# Reshaping a minibinder against an exonuclease domain-containing protein

The target was an exonuclease domain-containing protein, or possibly one domain of it: MAKEIVIFDVETNGMKGSSVLSISAIKLRIDDNLETWEKLGEYNRFYFRNPGEEINYGAVNVNGLTDEVIREKRSAKVYPKHFLEDIRSFEEFCSGVEHFVAHNIKFDESFIPFKLVKKFDTMIENVDIVRVSWNSKTNSYKWPKLIECANYYKVPFDDANFHESLYDVYITGRILYRMSRYHKTKGRLKKFLT

The starting design was this 90-residue minibinder: MFENFSKKQIKLVKKYSKKPSKNSDELEFLKLLAQIVSSSLYLQYKYGMDIDEVIKEIKEAFKNSKIYKENKKEVEEFLKELKEIDEEEQ

Predicted structure:
């Protein structure tokens, strides 16, 4: 049977315990043979740091989410200023969905205060595929960055948009689609969806 | 302030926080060092950056900070030791 999935990305002001600055997602329907991929919806919201929280300059330098940018990105809609005051909105977007995808999903899910039932991590599922570099200290391949997976699967990207939350969601979705066509990874996606 | 820091990272921040340049506020320098470690953890864990990439991003992110510029030598020494701790703990 066709499945609905949510691919999402969370940009934050730092590690777990810091504020969510943006959350983006797309909802897709994928048929049993992985041939038909229909976009059902899109979610893209931006939040300010909690009161009294200092800016994480390293995070903001990479994700671009200054207070000014956040204000601009919020200008078209009225919704709560802080993520946890708005979590029901995202939960409703995810309603009825059991399958969740993110690149490095353990990090992003740690900011989500409701349970993600079934998870697919485009980072972990590509460690032995992309094979970035061998780490003899851990006897494992380095965990691939999103851009390293995009390069491997020949997904085009614009460096200027990288680490913008919604853009990263679309890149992740394109990687996932390429994995569905690739003999080494198609079975992993079928197992996740069944 | 030190949420998610390793014991060695906390020790390093405390060590250097006592050594600001003569014109710099000790508390503001402590905050800078903590912000650097917090940024480093985020860049590694969310984006998978190695420590050399992290140091490059830190220098760019803080280049216009007054306290960073006042203490550039001390921060560069701090970053070298932070890298050593990262290599030991990874």
């Amino acid at each position: 049977m066709a499945k609905e999935i949510v691919i999402f990305d969370v940009e934050t002001n730092g590690m777990k315990g810091s504020s969510v600055l943006s959350i983006s997602a797309i909802k897709l329907r994928i048929d049993d043979n992985l041939e038909t991929w229909e976009k059902l919806g899109e979610y893209n919201r931006f939040y300010f740091r909690n009161p009294g929280e200092e800016i994480n300059y390293g995070a903001v330098n990479v994700n671009g989410l200054t207070d000014e940018v956040i204000r601009e990105k919020r200008s078209a809609k009225v919704y709560p200023k802080h993520f946890l005051e708005d979590i029901r909105s995202f939960e409703e977007f995810c309603s009825g969905v059991e399958h969740f995808v993110a690149h490095n999903i353990k990090f992003d899910e740690s900011f989500i205060p409701f349970k993600l039932v079934k998870k697919f991590d485009t980072m972990i599922e590509n460690v032995d595929i992309v094979r970035v570099s061998w780490n003899s200290k851990t006897n494992s391949y380095k965990w691939p960055k999103l851009i390293e997976c995009a390069n491997y699967y020949k997904v085009p990207f614009d460096d200027a948009n990288f680490h913008e939350s919604l853009y990263d969601v679309y890149i992740t979705g394109r990687i996932l689609y390429r994995m569905s066509r690739y003999h080494k990874t198609k079975g992993r996606l079928k197992k996740f969806l069944t | 302030m030190f949420e998610n820091f390793s014991k060695k990272q906390i020790k390093l921040v405390k060590k250097y926080s006592k050594k600001p340049s003569k014109n710099s506020d000790e508390l503001e320098f402590l905050k800078l060092l903590a912000q650097i470690v917090s940024s480093s953890l985020y860049l590694q864990y969310k984006y998978g950056m190695d420590i050399d990439e992290v140091i490059k991003e830190i220098k760019e992110a803080f280049k216009n900070s007054k306290i960073y510029k006042e203490n550039k030598k001390e921060v560069e020494e701090f970053l070298k030791e932070l890298k050593e701790i990262d290599e030991e703990e990874q």

The site on the target combined acidic residues (D9, E11 and D108), a largely nonpolar patch (G14, M15, A59 and F107), and a loop running into a helix from E54 to N63. Another target loop presented K142, W143 and K145. The binder met this surface mainly with its second helix, supported by its third.

All structures and binding effects described here were predicted by computation, not measured. Each candidate was built from, and compared with, the best design up to that point, called the parent sequence.

## Y42N/E53D

The binder's Y42, in helix 2, hydrogen-bonded to target E11 and lay against T12, G14, A59 and F107. Its E53, in helix 3, formed a salt bridge with target K145. With both shortened, predicted affinity fell, and the starting design remained the parent.

D53 kept the salt bridge, but N42 engaged only target G14. Lost coverage of the nonpolar patch was the likelier cause, although the replacements were not separated.

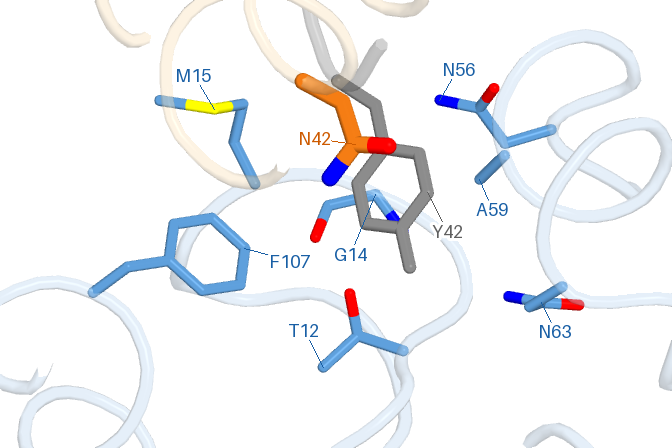
Y42N near target G14, A59 and F107, with the old side chain gray, the new one orange and target residues blue. The close-ups each come from a single predicted structure, whose polar contacts are dashed; the text goes by what most predictions agree on, which may be fewer bonds.

## Y42I/G48N

This candidate exchanged the same tyrosine for isoleucine and put asparagine at G48, a binder loop residue that grazed target K142 and K145. It ranked higher and became the parent sequence.

I42 gave up the bond to target E11 but still rested on G14 and F107. N48 leaned on target K145 and bonded through its backbone to K142. A compact hydrophobic side chain may have suited the patch, though either replacement could have supplied the gain.

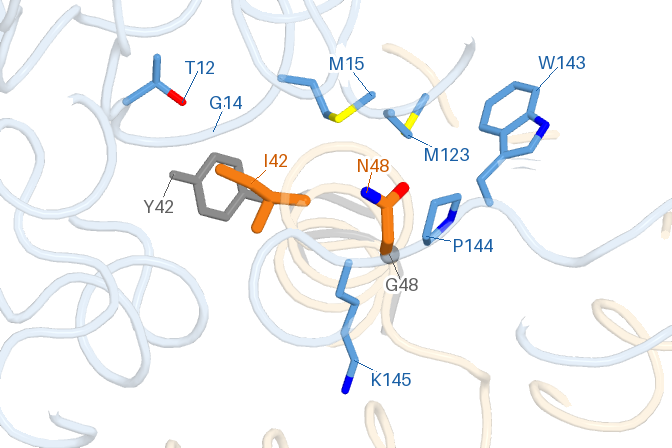
Y42I/G48N with target G14, M15, W143 and K145.

## E57K/E60K

In binder helix 3, E57 hydrogen-bonded to target N61, while E60 only brushed it. Turning both into lysine was predicted to be beneficial, and the pair was carried forward.

K57 barely reached N61, K60 had no lasting contact, and binder S38 lost a hydrogen bond to target N56. These contacts did not explain the improvement.

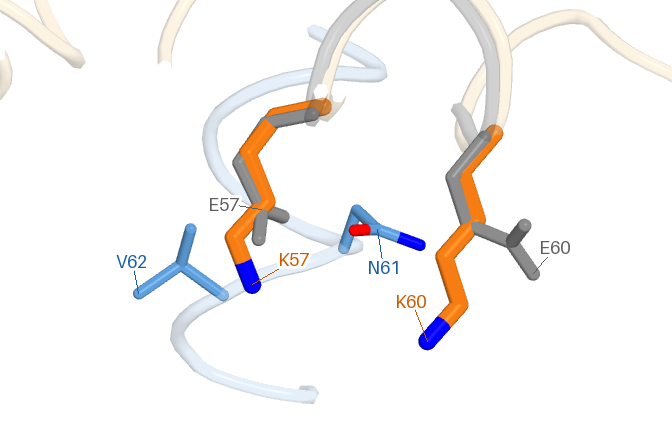
E57K/E60K beside target N61 and V62.

## K46N/K60Q

K46, in binder helix 2, formed salt bridges with target D9 and D108, hydrogen-bonded with V10 and N104, and lay against F107. It became asparagine, while the unengaged K60 became glutamine. The modelled interaction got weaker, so neither was kept.

N46 retained only the F107 contact, and Q60 skimmed target N61. Asparagine may have been a poor fit beside the acidic residues, but its effect was not isolated.

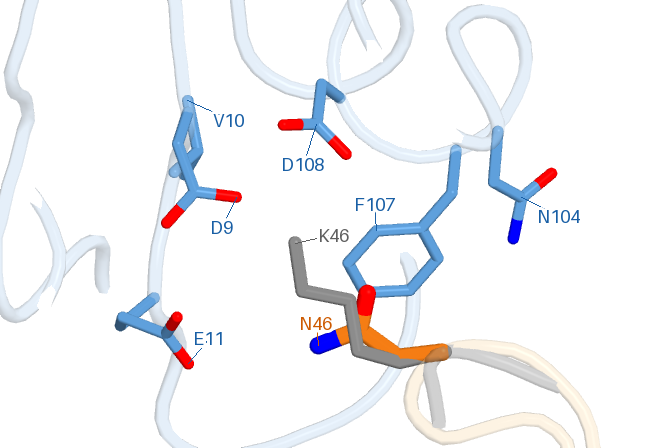
K46N among target D9, N104, F107 and D108.

## F29I/I42Y

Binder F29 had no stable contact with the target, whereas I42 sat on target G14, A59 and F107. Placing isoleucine at 29 and restoring tyrosine at 42 lowered predicted affinity sharply, and the parent stood.

Y42 recovered its hydrogen bond to target E11 and its contact with T12, while I29 stayed off the interface. The ring may have been too bulky despite those gains, or F29I may have disturbed the binder's own packing.

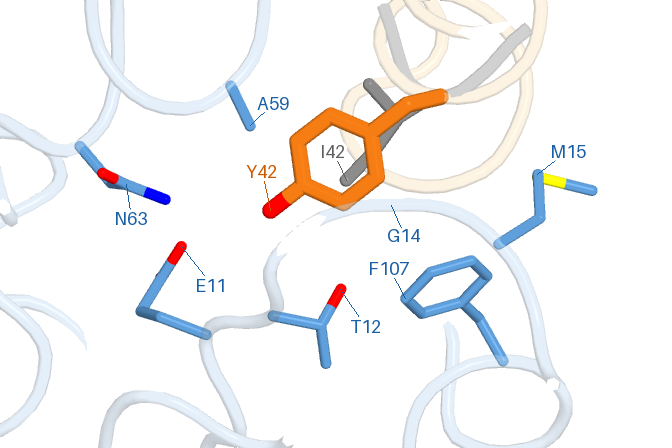
I42Y against target E11, T12, G14 and F107.

## S39N/I42V

S39, in binder helix 2, hydrogen-bonded to target N56 and the backbone of G58. It grew to asparagine, while I42, on the nonpolar patch, shrank to valine. The candidate ranked far lower and was dropped.

N39 kept those bonds and pressed against both partners, but V42 no longer reached target F107, and binder Q35 came away from target Y57. Crowding at 39 and thinner packing at 42 were both plausible causes.

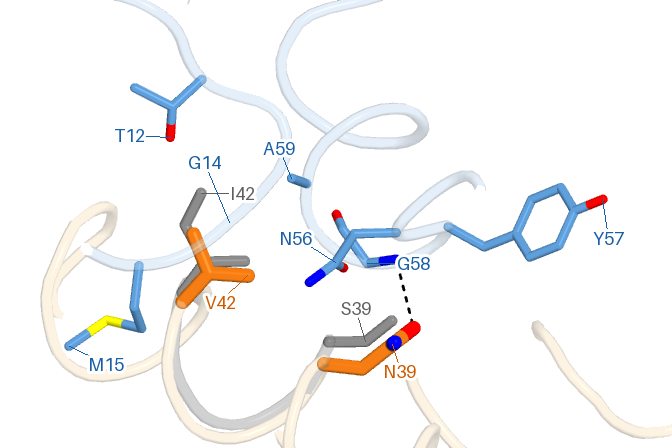
S39N/I42V with target G14, N56, G58 and A59.

## Y45Q

The binder's Y45 rested on target M15 and bonded through its backbone to N104. Glutamine here was predicted to be roughly neutral, and the parent kept its tyrosine.

Q45 preserved both interactions and also touched target F107. The ring appeared dispensable, perhaps because glutamine's methylene groups offered enough packing surface.

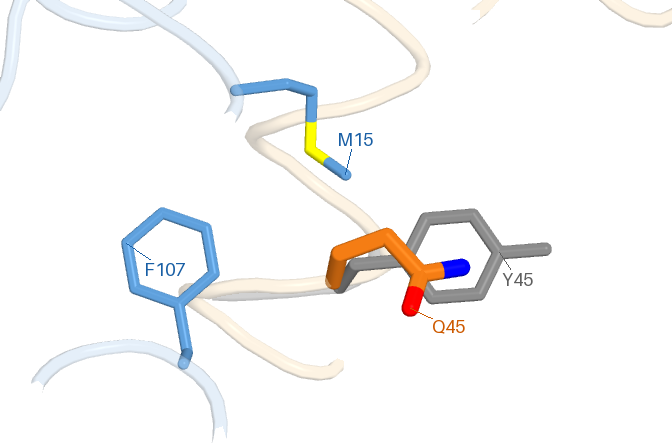
Y45Q next to target M15 and F107.

## S39F

Binder S39, the partner of target N56 and G58, was next replaced alone, by phenylalanine. Predicted affinity fell steeply, and serine stayed.

F39 lay against target G58 and N61 without the serine's hydrogen bonds, and its binder neighbours Q35, S38 and L43 also lost contacts. Together with the asparagine candidate, this suggested that the helix had room here for only a small residue.

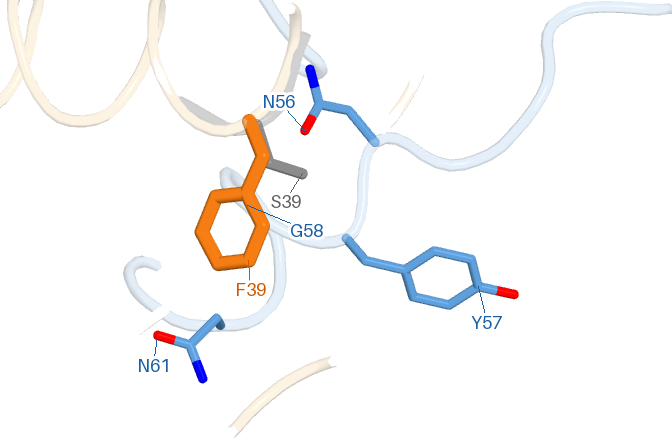
S39F facing target N56, G58 and N61.

## Q35N

In the parent sequence, Q35 of helix 2 leaned on target Y57. When it was shortened by one methylene to asparagine, predicted affinity rose, and the candidate became the new parent.

N35 hydrogen-bonded to the backbone of target I55 and Y57. The shorter side chain probably placed its amide at a suitable distance from the main chain, with less flexibility to lose on binding.

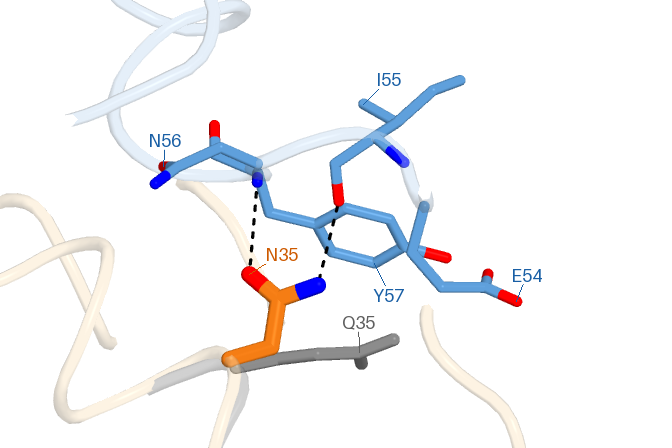
Q35N alongside target E54, I55, N56 and Y57.

## K46E/E87R

This candidate reversed the charges of binder K46, which paired with target D9 and D108, and binder E87, in helix 4, which had no persistent partner. The combination was predicted to be deleterious and was discarded.

E46 still touched target F107 but brought a negative charge close to D9, E11 and D108. R87 only grazed target K137, making repulsion at 46 the more likely explanation.

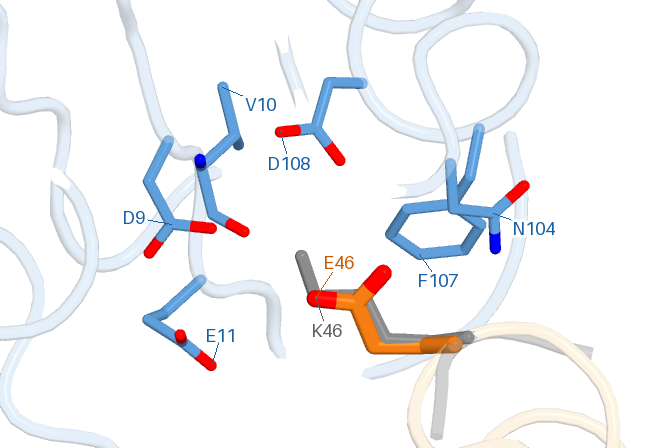
K46E near target D9, E11 and D108.

## N35I

Isoleucine took the place of binder N35, whose amide held the backbone of target I55 and Y57. The modelled interaction became much weaker, leaving the parent unchanged.

I35 rested against Y57, but its side chain could not form hydrogen bonds. Other contacts shifted too: binder S39 lost its bond to target N56, and binder I42 left target F107. The asparagine's bonds may have helped to position the whole helix.

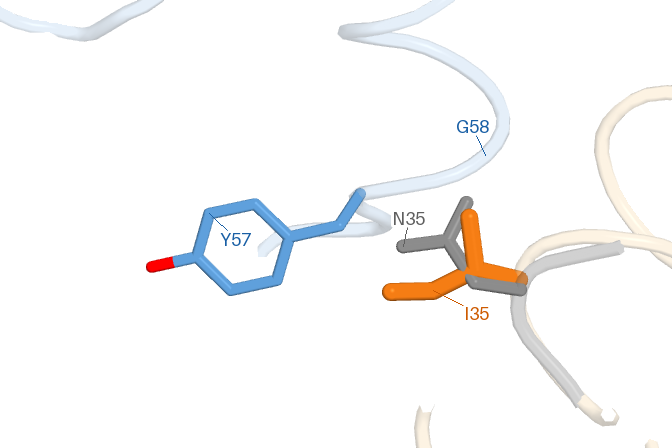
N35I by target Y57 and G58, with the old binder superimposed on the new pose.

## E53M/S65Q

Binder E53 paired with target K145, while S65, in a binder loop, had no regular contact. With methionine and glutamine in their places, predicted affinity was about the same, and neither was adopted.

M53 lost the salt bridge, and Q65 settled against target Y57. Either both changes mattered little, or a loss and a gain cancelled.

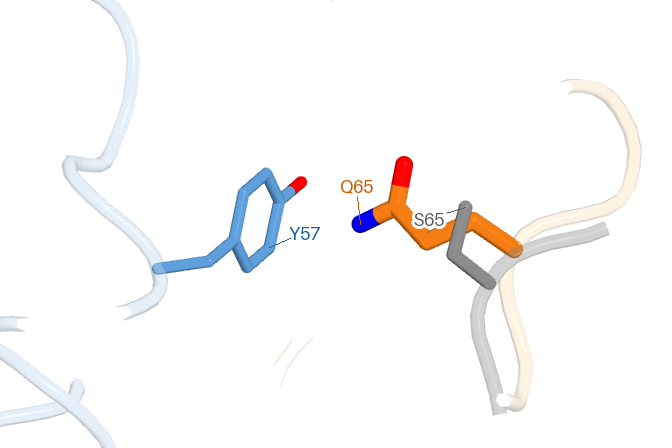
S65Q beside target Y57.

## K46G

Glycine removed the side chain of binder K46, which had bridged target D9 and D108 and bonded to the V10 backbone. The candidate ranked about level with the parent, which retained lysine.

G46 scarcely touched target N104 and F107. Elsewhere, binder Y47 gained a hydrogen bond to target N63, and binder N48 engaged target W143, which may have compensated. The salt bridges were thus not essential in the model, and their loss alone could not readily explain the N46 and E46 candidates.

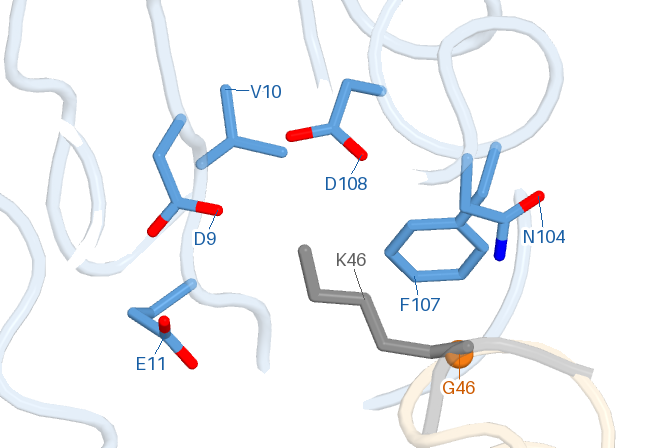
K46G with target D9, N104, F107 and D108.

## N35H/V54I

Binder N35, bonded to the target backbone at I55 and Y57, became histidine, and V54, off the interface in helix 3, became isoleucine. Predicted affinity was lower, so the pair was set aside.

H35 bonded to target E54 instead, and I54 remained out of contact. Losing the backbone bonds again seemed costly, although V54I could have contributed.

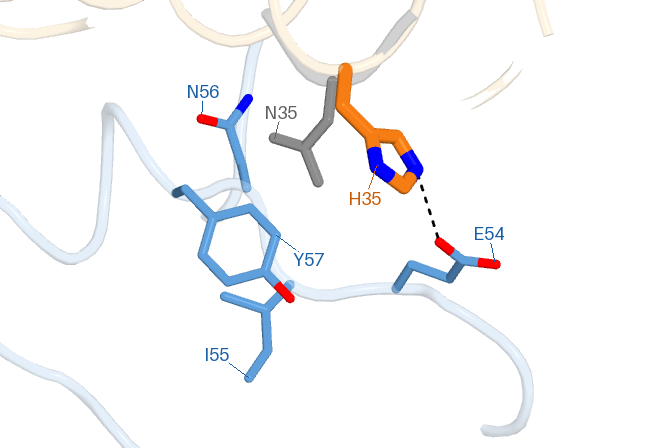
N35H near target E54, I55 and Y57.

## N48W/S65Y

Aromatic residues replaced two binder loop positions: N48, now only loosely touching target residues including M123, W143 and K145, and the unengaged S65. This candidate ranked far below the parent and was not kept.

W48 lay against target M123 and W143, and Y65 against target Y57. The added packing did not account for the drop, though the large rings may have strained the loops.

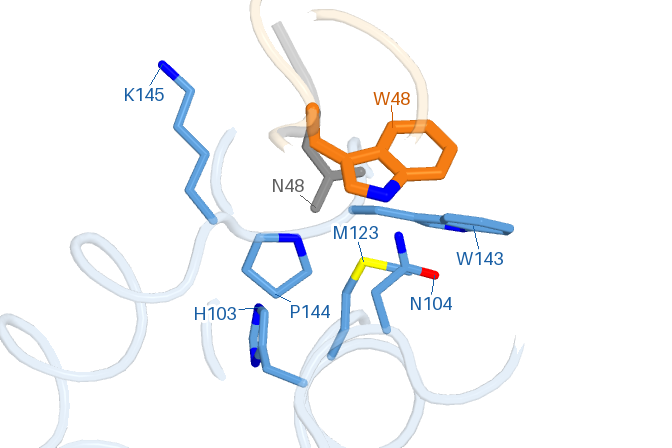
N48W among target H103, M123, W143 and K145.

## N35Q/I42Y

Two binder positions reverted to their starting residues: N35, bonded to target I55 and Y57, and I42, seated on target G14, A59 and F107. The pair was predicted to be strongly deleterious, and the parent stayed.

Q35 traded the backbone bonds for simple contact with Y57. Y42 covered the same patch as isoleucine, this time without bonding to target E11. The result agreed with earlier candidates but did not apportion the loss.

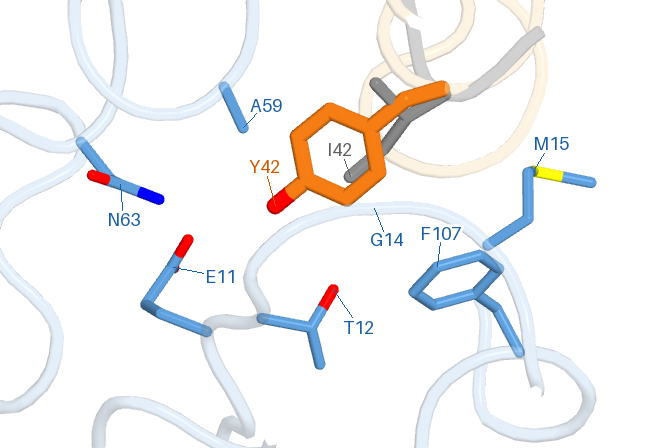
I42Y with target E11, G14, A59 and F107.

## Y47A/E87D

Y47, in binder helix 2, hydrogen-bonded to target E11 and rested on V62 and H163, while binder E87 had no stable partner. Replacing them with alanine and aspartate weakened the modelled interaction, and neither was retained.

A47 made only a backbone bond to target K145, and D87 remained unengaged. Binder K46 also lost its links to target D9 and V10. The tyrosine probably supported this end of the helix, though it was never replaced alone.

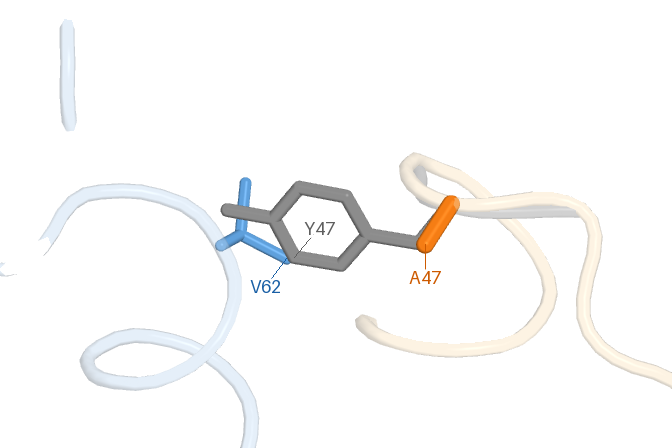
Y47A near target V62, with the old binder overlaid on the new pose.

## The best design: Q35N/Y42I/G48N/E57K/E60K

The best design had far higher predicted affinity than the start and a confidently modelled interface: MFENFSKKQIKLVKKYSKKPSKNSDELEFLKLLANIVSSSLILQYKYNMDIDEVIKKIKKAFKNSKIYKENKKEVEEFLKELKEIDEEEQ

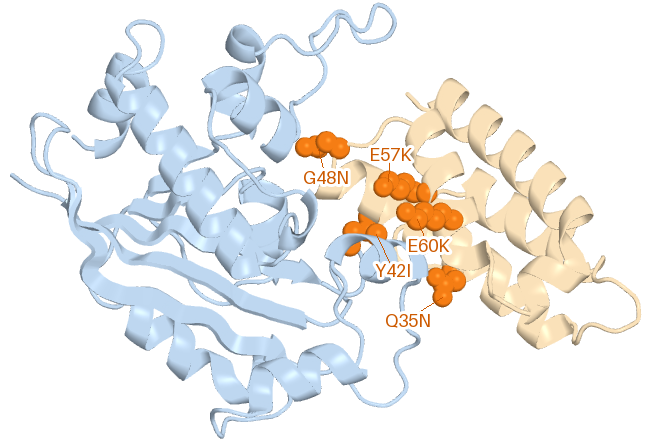
The final complex, with the target pale blue, the binder pale orange and side chains changed from the start as orange spheres.

## What this target wants from a binder

The predictions favored an interface carried by binder helix 2. The clearest preferences were asparagine at 35, bonding to the backbone of target I55 and Y57, and a small polar serine at 39, beside target N56 and G58. Evidence from paired replacements also supported isoleucine at 42, over target G14, A59 and F107, and tyrosine at 47, reaching target E11, V62 and H163.

Binder position 45 accepted tyrosine or glutamine, and 46 accepted lysine or glycine. Binder N48, K57 and K60 arrived in favorable pairs, so their individual value remained unknown.

The predictions argued against larger or nonpolar residues at 35 and bulk at 39. Less directly, they disfavored tyrosine, asparagine or valine at 42, glutamate or asparagine at 46, and large aromatics at 48 and 65 together. Side chains of suitable size and chemistry appeared to matter more than extra contacts.